# Editing an antibody against a Chitinophaga sorting-domain protein

The binder covers a surface made mostly of β-strands, where leucines and a tyrosine lie among glutamines and charged side chains. This surface belongs to a secretion system C-terminal sorting domain-containing protein from an unclassified Chitinophaga.

Target: MNILRLHTQSKLERMMSCQPSILAIQSFRQEADMIEVSAYPNPVSDVLYFDLKHKMGNYTDKVVRAATLTNLEGQLLYQKLFTKGDEYRINIPVALRGMFILKLTDNDGEIHTKKILINKEL

Starting antibody Fv: VH: EVQLVESGGGLVQPGGSLRLSCVASGLTSDNSVASWVRQAPGKGLEWVSAILIFTEITYYSDSVKGRFTISRDSSMNTLYLQMDSLRVEDTAVYFCARIRDYGDELDFPLLQPLEYWGQGTLVTVSS VL: QSVVTQPPSVSAAPGQKVTISCSGGSFGSSLSSVSWYQQLPGTAPKLLIYDNNKRPSGIPDRFSGSKSGTSATLDITGLQTGDEADYYCGTWDSSLDAWVFGGGTKLTVL

Modelled complex:
């Protein structure tokens, strides 16, 4: 979401001062809402791959900067940072089984989530 | 060599405010957890707060929740502790600490040991 | 006070062995990880043992740790006068969403 650039103005003031149509502003917000987490395999045992994708398959310039894994109670279990060119994958910590939340932090600081089932066999 | 240097301690009256700083050098990864740990005179260690440096996820002991705020600067080399509504029982030497450097993958961040410590800065809350 | 209990003091002669205990419900999880810290008089704490029984580089093997159930121990053999310090165990307690230290143990080398 590029609304961070507009902290000193109200949404209405920005629409009026830039003279963009209300449809253009609504389309921008709709595009931001169209980003989802693609994560596989799910269920996962060893390595989880993921990406941020547009729901309709369109191009997006969203990139992943961090992935965190929490349990359903919100306890922090894992964090990996990413830089340009990195493959978006994490290694599942050995002791984890059950339902978890994958949180991806993007290049704009926005957080995207998906539930992940871990069925690691010993 | 990793070095942590605290500053900003001093004498303050109850109800007052103080901001501590901790400057880190020699670290190789922002994938880290930083903590404030305090020690009242003649007492043991008490954990105060922690932050995941990159994602800014924060944790506080119950004794300081709502009064203290942990943060870091945009360079991620300086850690802060903003202390508001100070009480006499907050009198202590305040240490900053950081976990070991694990690179870009960090399992169980909060379980990791506090490897690097600063020298401490004294905060005295007295009327 | 601390939900993690340590004896307030222990003592032994140079060359002897001492065991410092640390106990609490925080240690009962299979995911728990106990670390031990040495604080020499007037100095910052120093990591001695992590992950229950591992030593950082530069820590001699006369320091060793273990964990069993809700209890952890630090063993120090071949005691030296320079080992005179306060010793703390520590761990993350997920039920409290907080790091917890034991109350500390003062080691005196007589």
């Amino acid at each position: 979401m590029n609304i961070l650039r507009l902290h000193t103005q109200s949404k209405l003031e920005r629409m009026m001062s830039c003279q963009p149509s209300i449809l253009a502003i609504q389309s921008f917000r709709q595009e931001a809402d169209m980003i989802e987490v693609s994560a596989y395999p799910n269920p996962v045992s060893d390595v989880l791959y993921f990406d941020l994708k547009h729901k309709m398959g369109n191009y997006t310039d969203k990139v992943v900067r961090a992935a965190t894994l929490t349990n359903l109670e919100g306890q922090l279990l894992y964090q990996k940072l990413f830089t340009k060119g990195d493959e978006y994958r994490i290694n599942i910590p050995v002791a984890l089984r059950g339902m978890f939340i994958l949180k991806l932090t993007d290049n704009d600081g926005e957080i995207h989530t998906k539930k992940i089932l871990i069925n690691k066999e010993l | 060599e990793v070095q942590l240097v605290e500053s900003g301690g001093g004498l303050v009256q109850p109800g007052g405010s103080l901001r501590l700083s901790c400057v880190a050098s020699g670290l190789t990864s922002d994938n880290s957890v930083a903590s404030w740990v305090r020690q009242a005179p003649g007492k043991g260690l008490e954990w105060v707060s922690a932050i995941l440096i990159f994602t800014e996820i924060t944790y506080y002991s119950d004794s300081v929740k709502g009064r203290f705020t942990i943060s870091r600067d945009s360079s991620m080399n300086t850690l802060y502790l903003q202390m508001d509504s100070l009480r006499v029982e907050d009198t202590a030497v305040y240490f900053c600490a950081r976990i070991r450097d694990y690179g870009d993958e960090l399992d169980f961040p909060l379980l990791q040991p506090l490897e690097y410590w600063g020298q401490g800065t004294l905060v005295t809350v007295s009327s | 006070q601390s939900v993690v209990t340590q004896p307030p003091s222990v003592s032994a002669a140079p060359g002897q062995k001492v065991t410092i205990s640390c106990s609490g419900g925080s240690f009962g999880s299979s995911l728990s990880s106990v670390s031990w810290y040495q604080q020499l008089p007037g100095t910052a704490p120093k990591l001695l043992i992590y992950d229950n029984n591992k030593r950082p580089s530069g820590i001699p093997d006369r320091f060793s740790g273990s964990k069993s159930g809700t209890s952890a121990t630090l063993d120090i053999t071949g005691l030296q006068t320079g080992d005179e310090a306060d010793y703390y165990c520590g761990t993350w307690d997920s039920s409290l969403d907080a790091w917890v230290f034991g109350g500390g143990t003062k080691l005196t080398v007589l």

Numbering is sequential along each chain and follows no antibody scheme. Every structure and binding outcome here is computed, not measured.

At the start, the heavy-chain CDR-H3 loop runs alongside a target strand, making backbone hydrogen bonds with target L77, Q79 and L81. CDR-H1 and CDR-H2 gather around the same stretch, and light-chain S94 rests against target Q75. This design is the current lead until a mutant improves on it.

## Heavy-chain L106M

Is the L106M mutant predicted to be the better binder?

Result: No, it is predicted worse and is set aside. In CDR-H3, methionine keeps leucine's backbone hydrogen bond with target Q79. Nearby, heavy-chain D104 gains contact with target L81, but heavy-chain E105 loses its salt bridge to target K80. The flexible side chain may unsettle its neighbours.

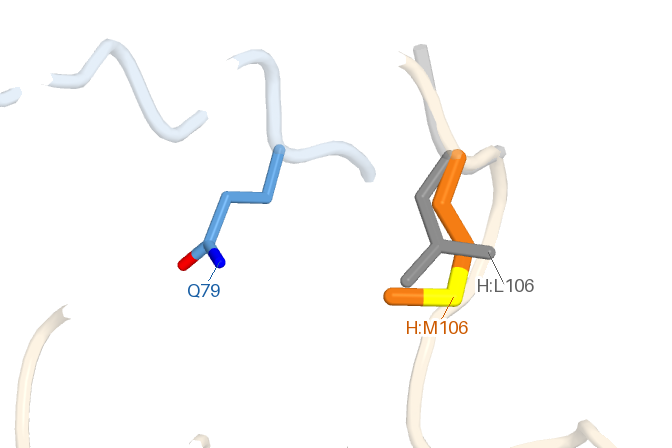
Heavy-chain L106M beside target Q79, with the old side chain gray, the new one orange and the target blue. In every panel, a dashed line is a polar contact in that particular model; some don't hold up in repeat predictions, and the text doesn't count them.

## Heavy-chain E105I, L106F and F108L

If we swap in E105I, L106F and F108L, does the predicted hold on the target change?

Result: Yes, the predicted hold is far weaker, and the current lead stays. In that lead, heavy-chain E105 hydrogen-bonds to target Y78 and N91 and pairs with target K80, while heavy-chain F108 lies against target L77 and P93. Isoleucine cannot make glutamate's polar bonds, but the mutant cannot be placed reliably, so no single edit can be blamed.

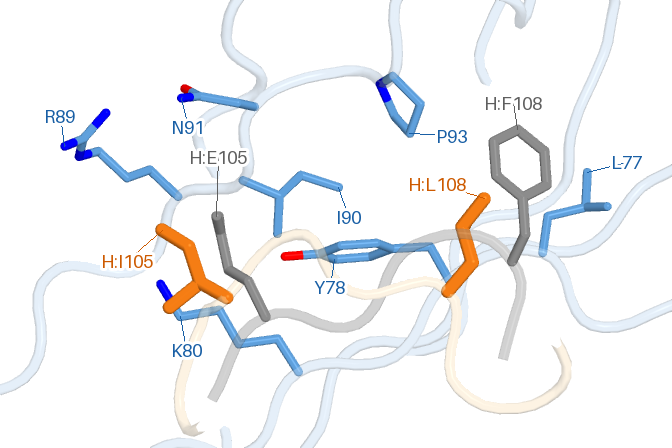
Heavy-chain E105I and F108L with target L77, Y78, K80, N91 and P93.

## Heavy-chain F54L and D107L

Is the mutant with F54L and D107L expected to outperform the current lead?

Result: No, it is expected to underperform badly and is dropped. In CDR-H2, heavy-chain F54 spans target R65, A66 and L81, whereas leucine reaches only the last. Heavy-chain position 107 trades target Y78 for P93, and heavy-chain E105 loses its hydrogen bond to target N91. Losing the broad ring is a plausible cost, though the edits are not separated.

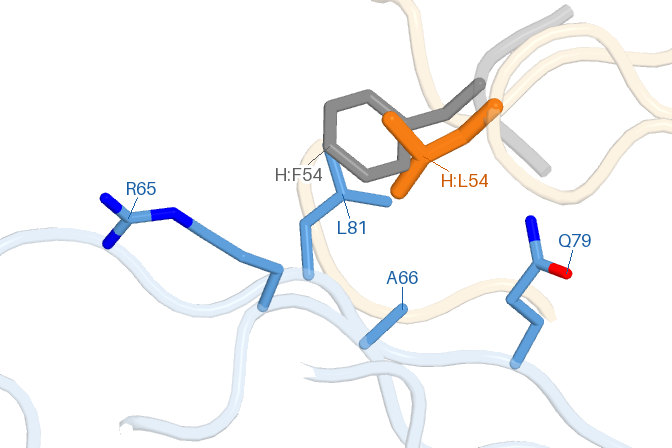
Heavy-chain F54L with target R65, A66, Q79 and L81.

## Heavy-chain F108H

Before F108H goes on the order sheet, is it predicted to hurt binding?

Result: No, it is predicted to help, and it joins the current lead. Histidine keeps this CDR-H3 position's backbone hydrogen bond and packing with target L77, but gives up packing against target P93. A smaller, more polar ring may suit the spot, although the contacts do not explain the gain.

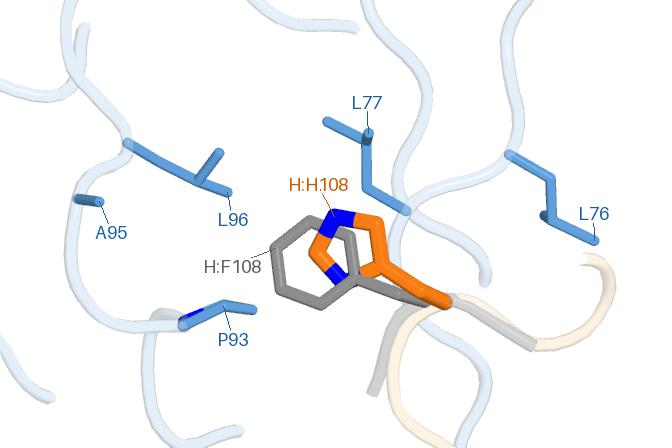
Heavy-chain F108H with target L76, L77 and P93.

## Heavy-chain D30E, F54L and D107E

Do D30E, F54L and D107E make a better predicted binder?

Result: No, the mutant is predicted far worse and is discarded. Heavy-chain D30, in CDR-H1, only grazes target L81, while the longer glutamate forms a salt bridge with target R65. Heavy-chain E107 settles against target Y78, which aspartate merely brushed. Heavy-chain L54, however, loses target A66. Removing the ring may outweigh the added contacts.

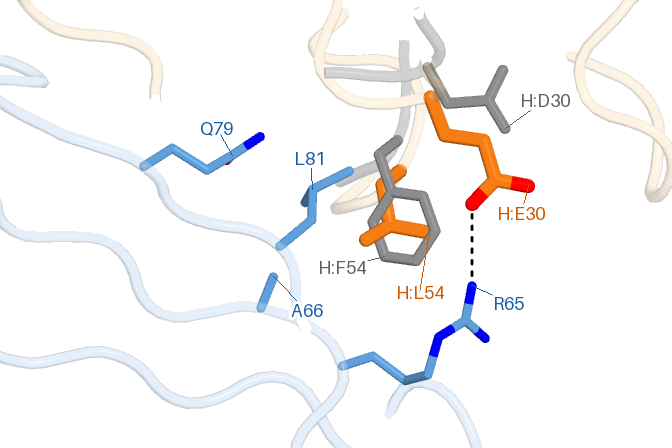
Heavy-chain F54L and D30E with target R65, A66, Q79 and L81.

## Light-chain D97N

With D97N swapped in, is the binder expected to hold on any differently?

Result: Not really; the predicted hold is about the same, and the current lead stays. Neither side chain at this CDR-L3 position makes lasting contact with the target, which probably explains why removing the charge matters little.

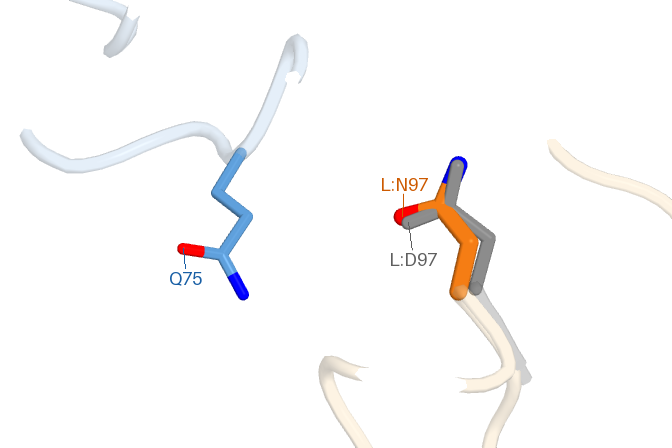
Light-chain D97N with target Q75.

## Heavy-chain D30H and F54T, light-chain S94R

Is it fair to say that D30H, F54T and S94R together beat the current lead in predicted binding?

Result: No, predicted binding falls far short, and none is kept. Threonine offers much less surface than heavy-chain F54, and arginine adds bulk and charge where light-chain S94 meets target Q75. Histidine replaces heavy-chain D30, which hardly reaches target L81. Any of these could matter, but without a trustworthy pose the new contacts are unknown.

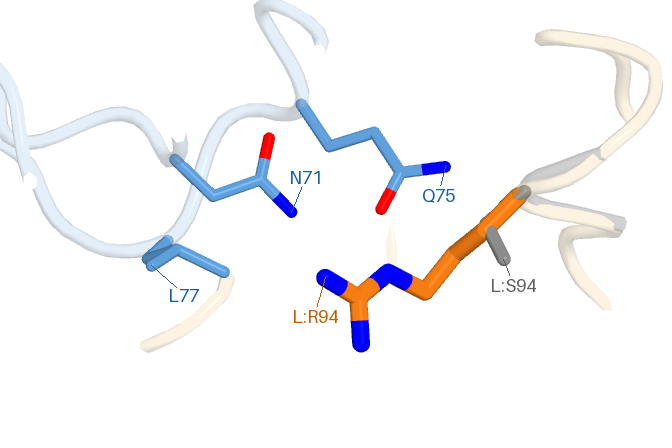
Light-chain S94R, with the mutant laid onto the earlier design's pose, beside target N71, Q75 and L77.

## Heavy-chain E56V and D104N, light-chain D97N

Before we order E56V, D104N and D97N, should we expect binding to suffer?

Result: No, predicted binding improves, and all three enter the current lead. Heavy-chain D104 sits near target D86, another negative charge. Asparagine removes that pairing, keeps the backbone hydrogen bond with target L81 and also nestles against that leucine. Neither heavy-chain position 56 nor light-chain position 97 touches the target steadily, before or after, and D97N alone is neutral. Relief of repulsion is a likely explanation, but E56V may contribute.

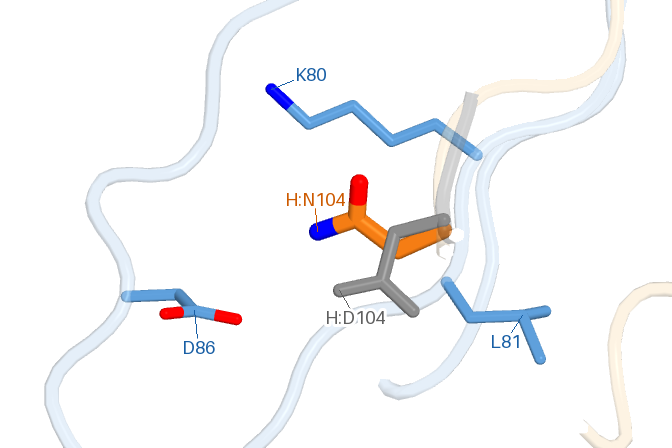
Heavy-chain D104N with target K80, L81 and D86.

## Heavy-chain F54G

Is the F54G mutant predicted to bind better than the current lead?

Result: No, it is predicted worse, so phenylalanine stays. Glycine gives up the ring's packing against target R65, A66 and L81, leaving only a faint touch on the arginine. The pose shifts: heavy-chain L52 moves from target L76 to Q79 and L81, heavy-chain I57 meets target T105, and heavy-chain N31 loses its hydrogen bonds to target Q79. This isolated edit suggests that the ring helps seat the binder.

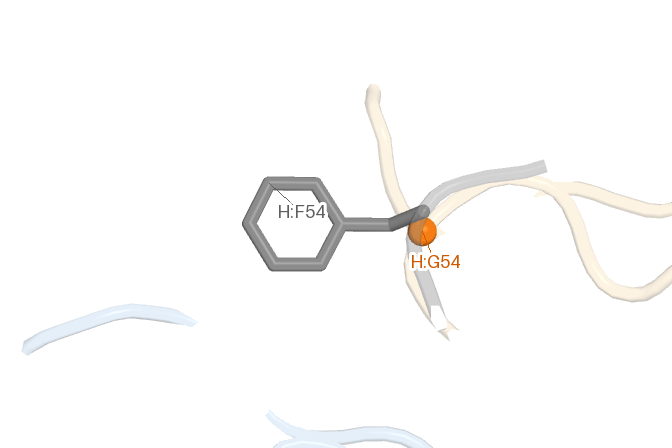
Heavy-chain F54G, with the old binder laid onto the new pose and no target residue close enough to draw.

## Heavy-chain N31D and N104H

If we swap in N31D and N104H, does the modelled grip change?

Result: Yes, the modelled grip is far weaker, and both are dropped. Heavy-chain D31 still contacts target Q79 and L81 but loses the hydrogen bond to the glutamine's backbone, plausibly because aspartate lacks asparagine's side-chain donor. Heavy-chain H104 preserves the contacts with target L81. Elsewhere, heavy-chain E105 loses its salt bridge to target K80, and light-chain S94 loses a hydrogen bond to target Q75. Either edit could be responsible.

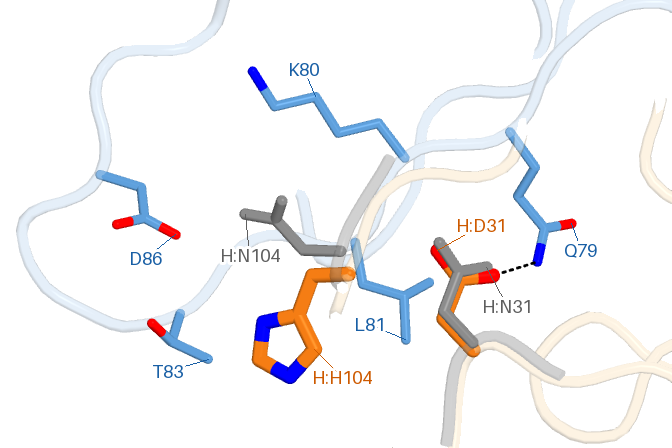
Heavy-chain N104H and N31D with target Q79, K80, L81 and D86.

## Heavy-chain T55A and D107L

Can we say that the mutant with T55A and D107L outperforms the current lead in predicted binding?

Result: Yes, it is predicted to outperform it and becomes the current lead. Heavy-chain T55 bonds to target Q79; alanine instead hydrogen-bonds through its backbone to target T105. Heavy-chain L107 lies against target Y78 and P93, largely nonpolar surfaces that aspartate only skimmed.

The neighbours rearrange too. Heavy-chain S32 and D30 take over from heavy-chain N31 at target Q79 and L81 respectively, and heavy-chain I57 reaches target T68. Better hydrophobic coverage may help, but D107L fares badly alongside F54L, and neither edit is tested alone.

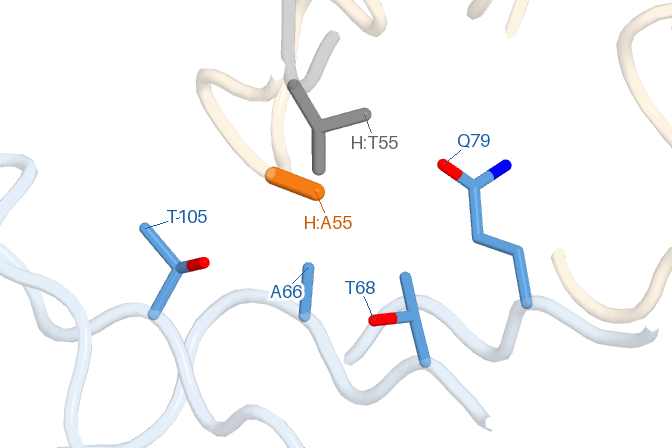
Heavy-chain T55A with target A66, T68, Q79 and T105.

## Heavy-chain V56I

Before V56I is ordered, is it predicted to harm binding?

Result: No, it is predicted to be essentially neutral, and valine stays. Heavy-chain V56 now leans on target T105, and isoleucine extends that contact to target G109. Either branched side chain seems adequate at this CDR-H2 position.

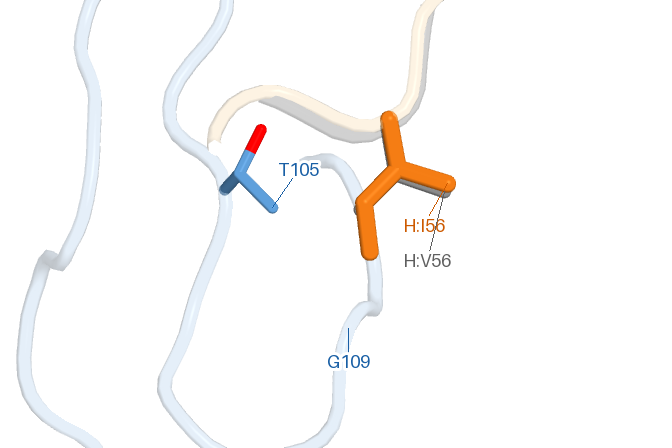
Heavy-chain V56I with target T105 and G109.

## Heavy-chain F54I and P109E, light-chain S94T

Is the mutant with F54I, P109E and S94T the better predicted binder?

Result: No, it is predicted far worse and is set aside. Heavy-chain F54 now rests on target L81, and isoleucine adds target R65. Heavy-chain E109 abandons proline's contact with target L76, and light-chain T94 scarcely reaches target Q75. Heavy-chain L52 gains target Q79, while heavy-chain D30 loses target L81. Replacing a rigid, nonpolar proline with a charge beside a leucine may be costly, though all three edits remain suspects.

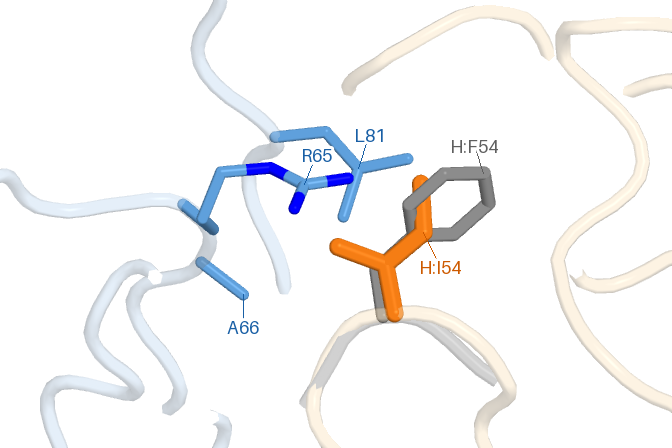
Heavy-chain F54I with target R65, A66 and L81.

## Heavy-chain L52I and N104S

Does swapping in L52I and N104S alter the predicted hold?

Result: Yes, the predicted hold drops sharply, and neither is kept. Heavy-chain I52 still meets target L76. Heavy-chain S104 retains the backbone bond with target L81 but loses the packing. The pose shifts, returning heavy-chain N31 to target Q79 and L81 in place of heavy-chain S32 and D30. Heavy-chain F54 regains target A66, but heavy-chain A55 loses its bond to target T105. Either change of shape may disturb how the loops sit.

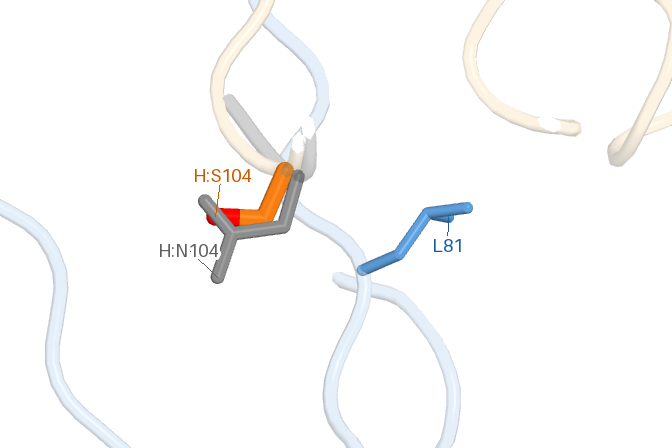
Heavy-chain N104S with target L81.

## What this target wants

The best design carries heavy-chain T55A, E56V, D104N, D107L and F108H, plus light-chain D97N. It is predicted to bind far better than the start, and its interface is modelled with confidence.

Final design: VH: EVQLVESGGGLVQPGGSLRLSCVASGLTSDNSVASWVRQAPGKGLEWVSAILIFAVITYYSDSVKGRFTISRDSSMNTLYLQMDSLRVEDTAVYFCARIRDYGNELLHPLLQPLEYWGQGTLVTVSS VL: QSVVTQPPSVSAAPGQKVTISCSGGSFGSSLSSVSWYQQLPGTAPKLLIYDNNKRPSGIPDRFSGSKSGTSATLDITGLQTGDEADYYCGTWDSSLNAWVFGGGTKLTVL

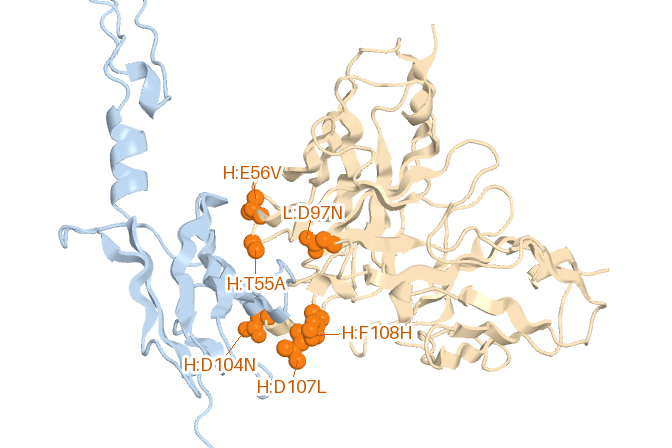
The whole final complex, with the target pale blue, the binder pale orange and side chains that differ from the start as orange spheres.

The predictions favor a CDR-H3 that pairs with the target's strand, bonding the backbones of heavy-chain N104, L106 and H108 to target L81, Q79 and L77. Along that heavy-chain loop, they prefer leucine to methionine at 106 and histidine to phenylalanine at 108. Less certainly, since these were edited in groups, they favor a neutral amide at 104 near target D86, glutamate at 105 bonding to target Y78, leucine at 107 over target Y78 and P93, and proline at 109 against target L76.

In heavy-chain CDR-H2, the favored arrangement has leucine at 52 against target L76, an aromatic ring at 54 over target L81, and a small residue at 55 with valine or isoleucine at 56 beside target T105. Heavy-chain CDR-H1 supplies a hydrogen bond to target Q79, and the small light-chain S94 meets target Q75.

The predictions argue against replacing heavy-chain F54, since every mutant without it fares worse, and more tentatively against negative charge at heavy-chain 31, 104 or 109. An added contact or salt bridge does not by itself ensure better predicted binding.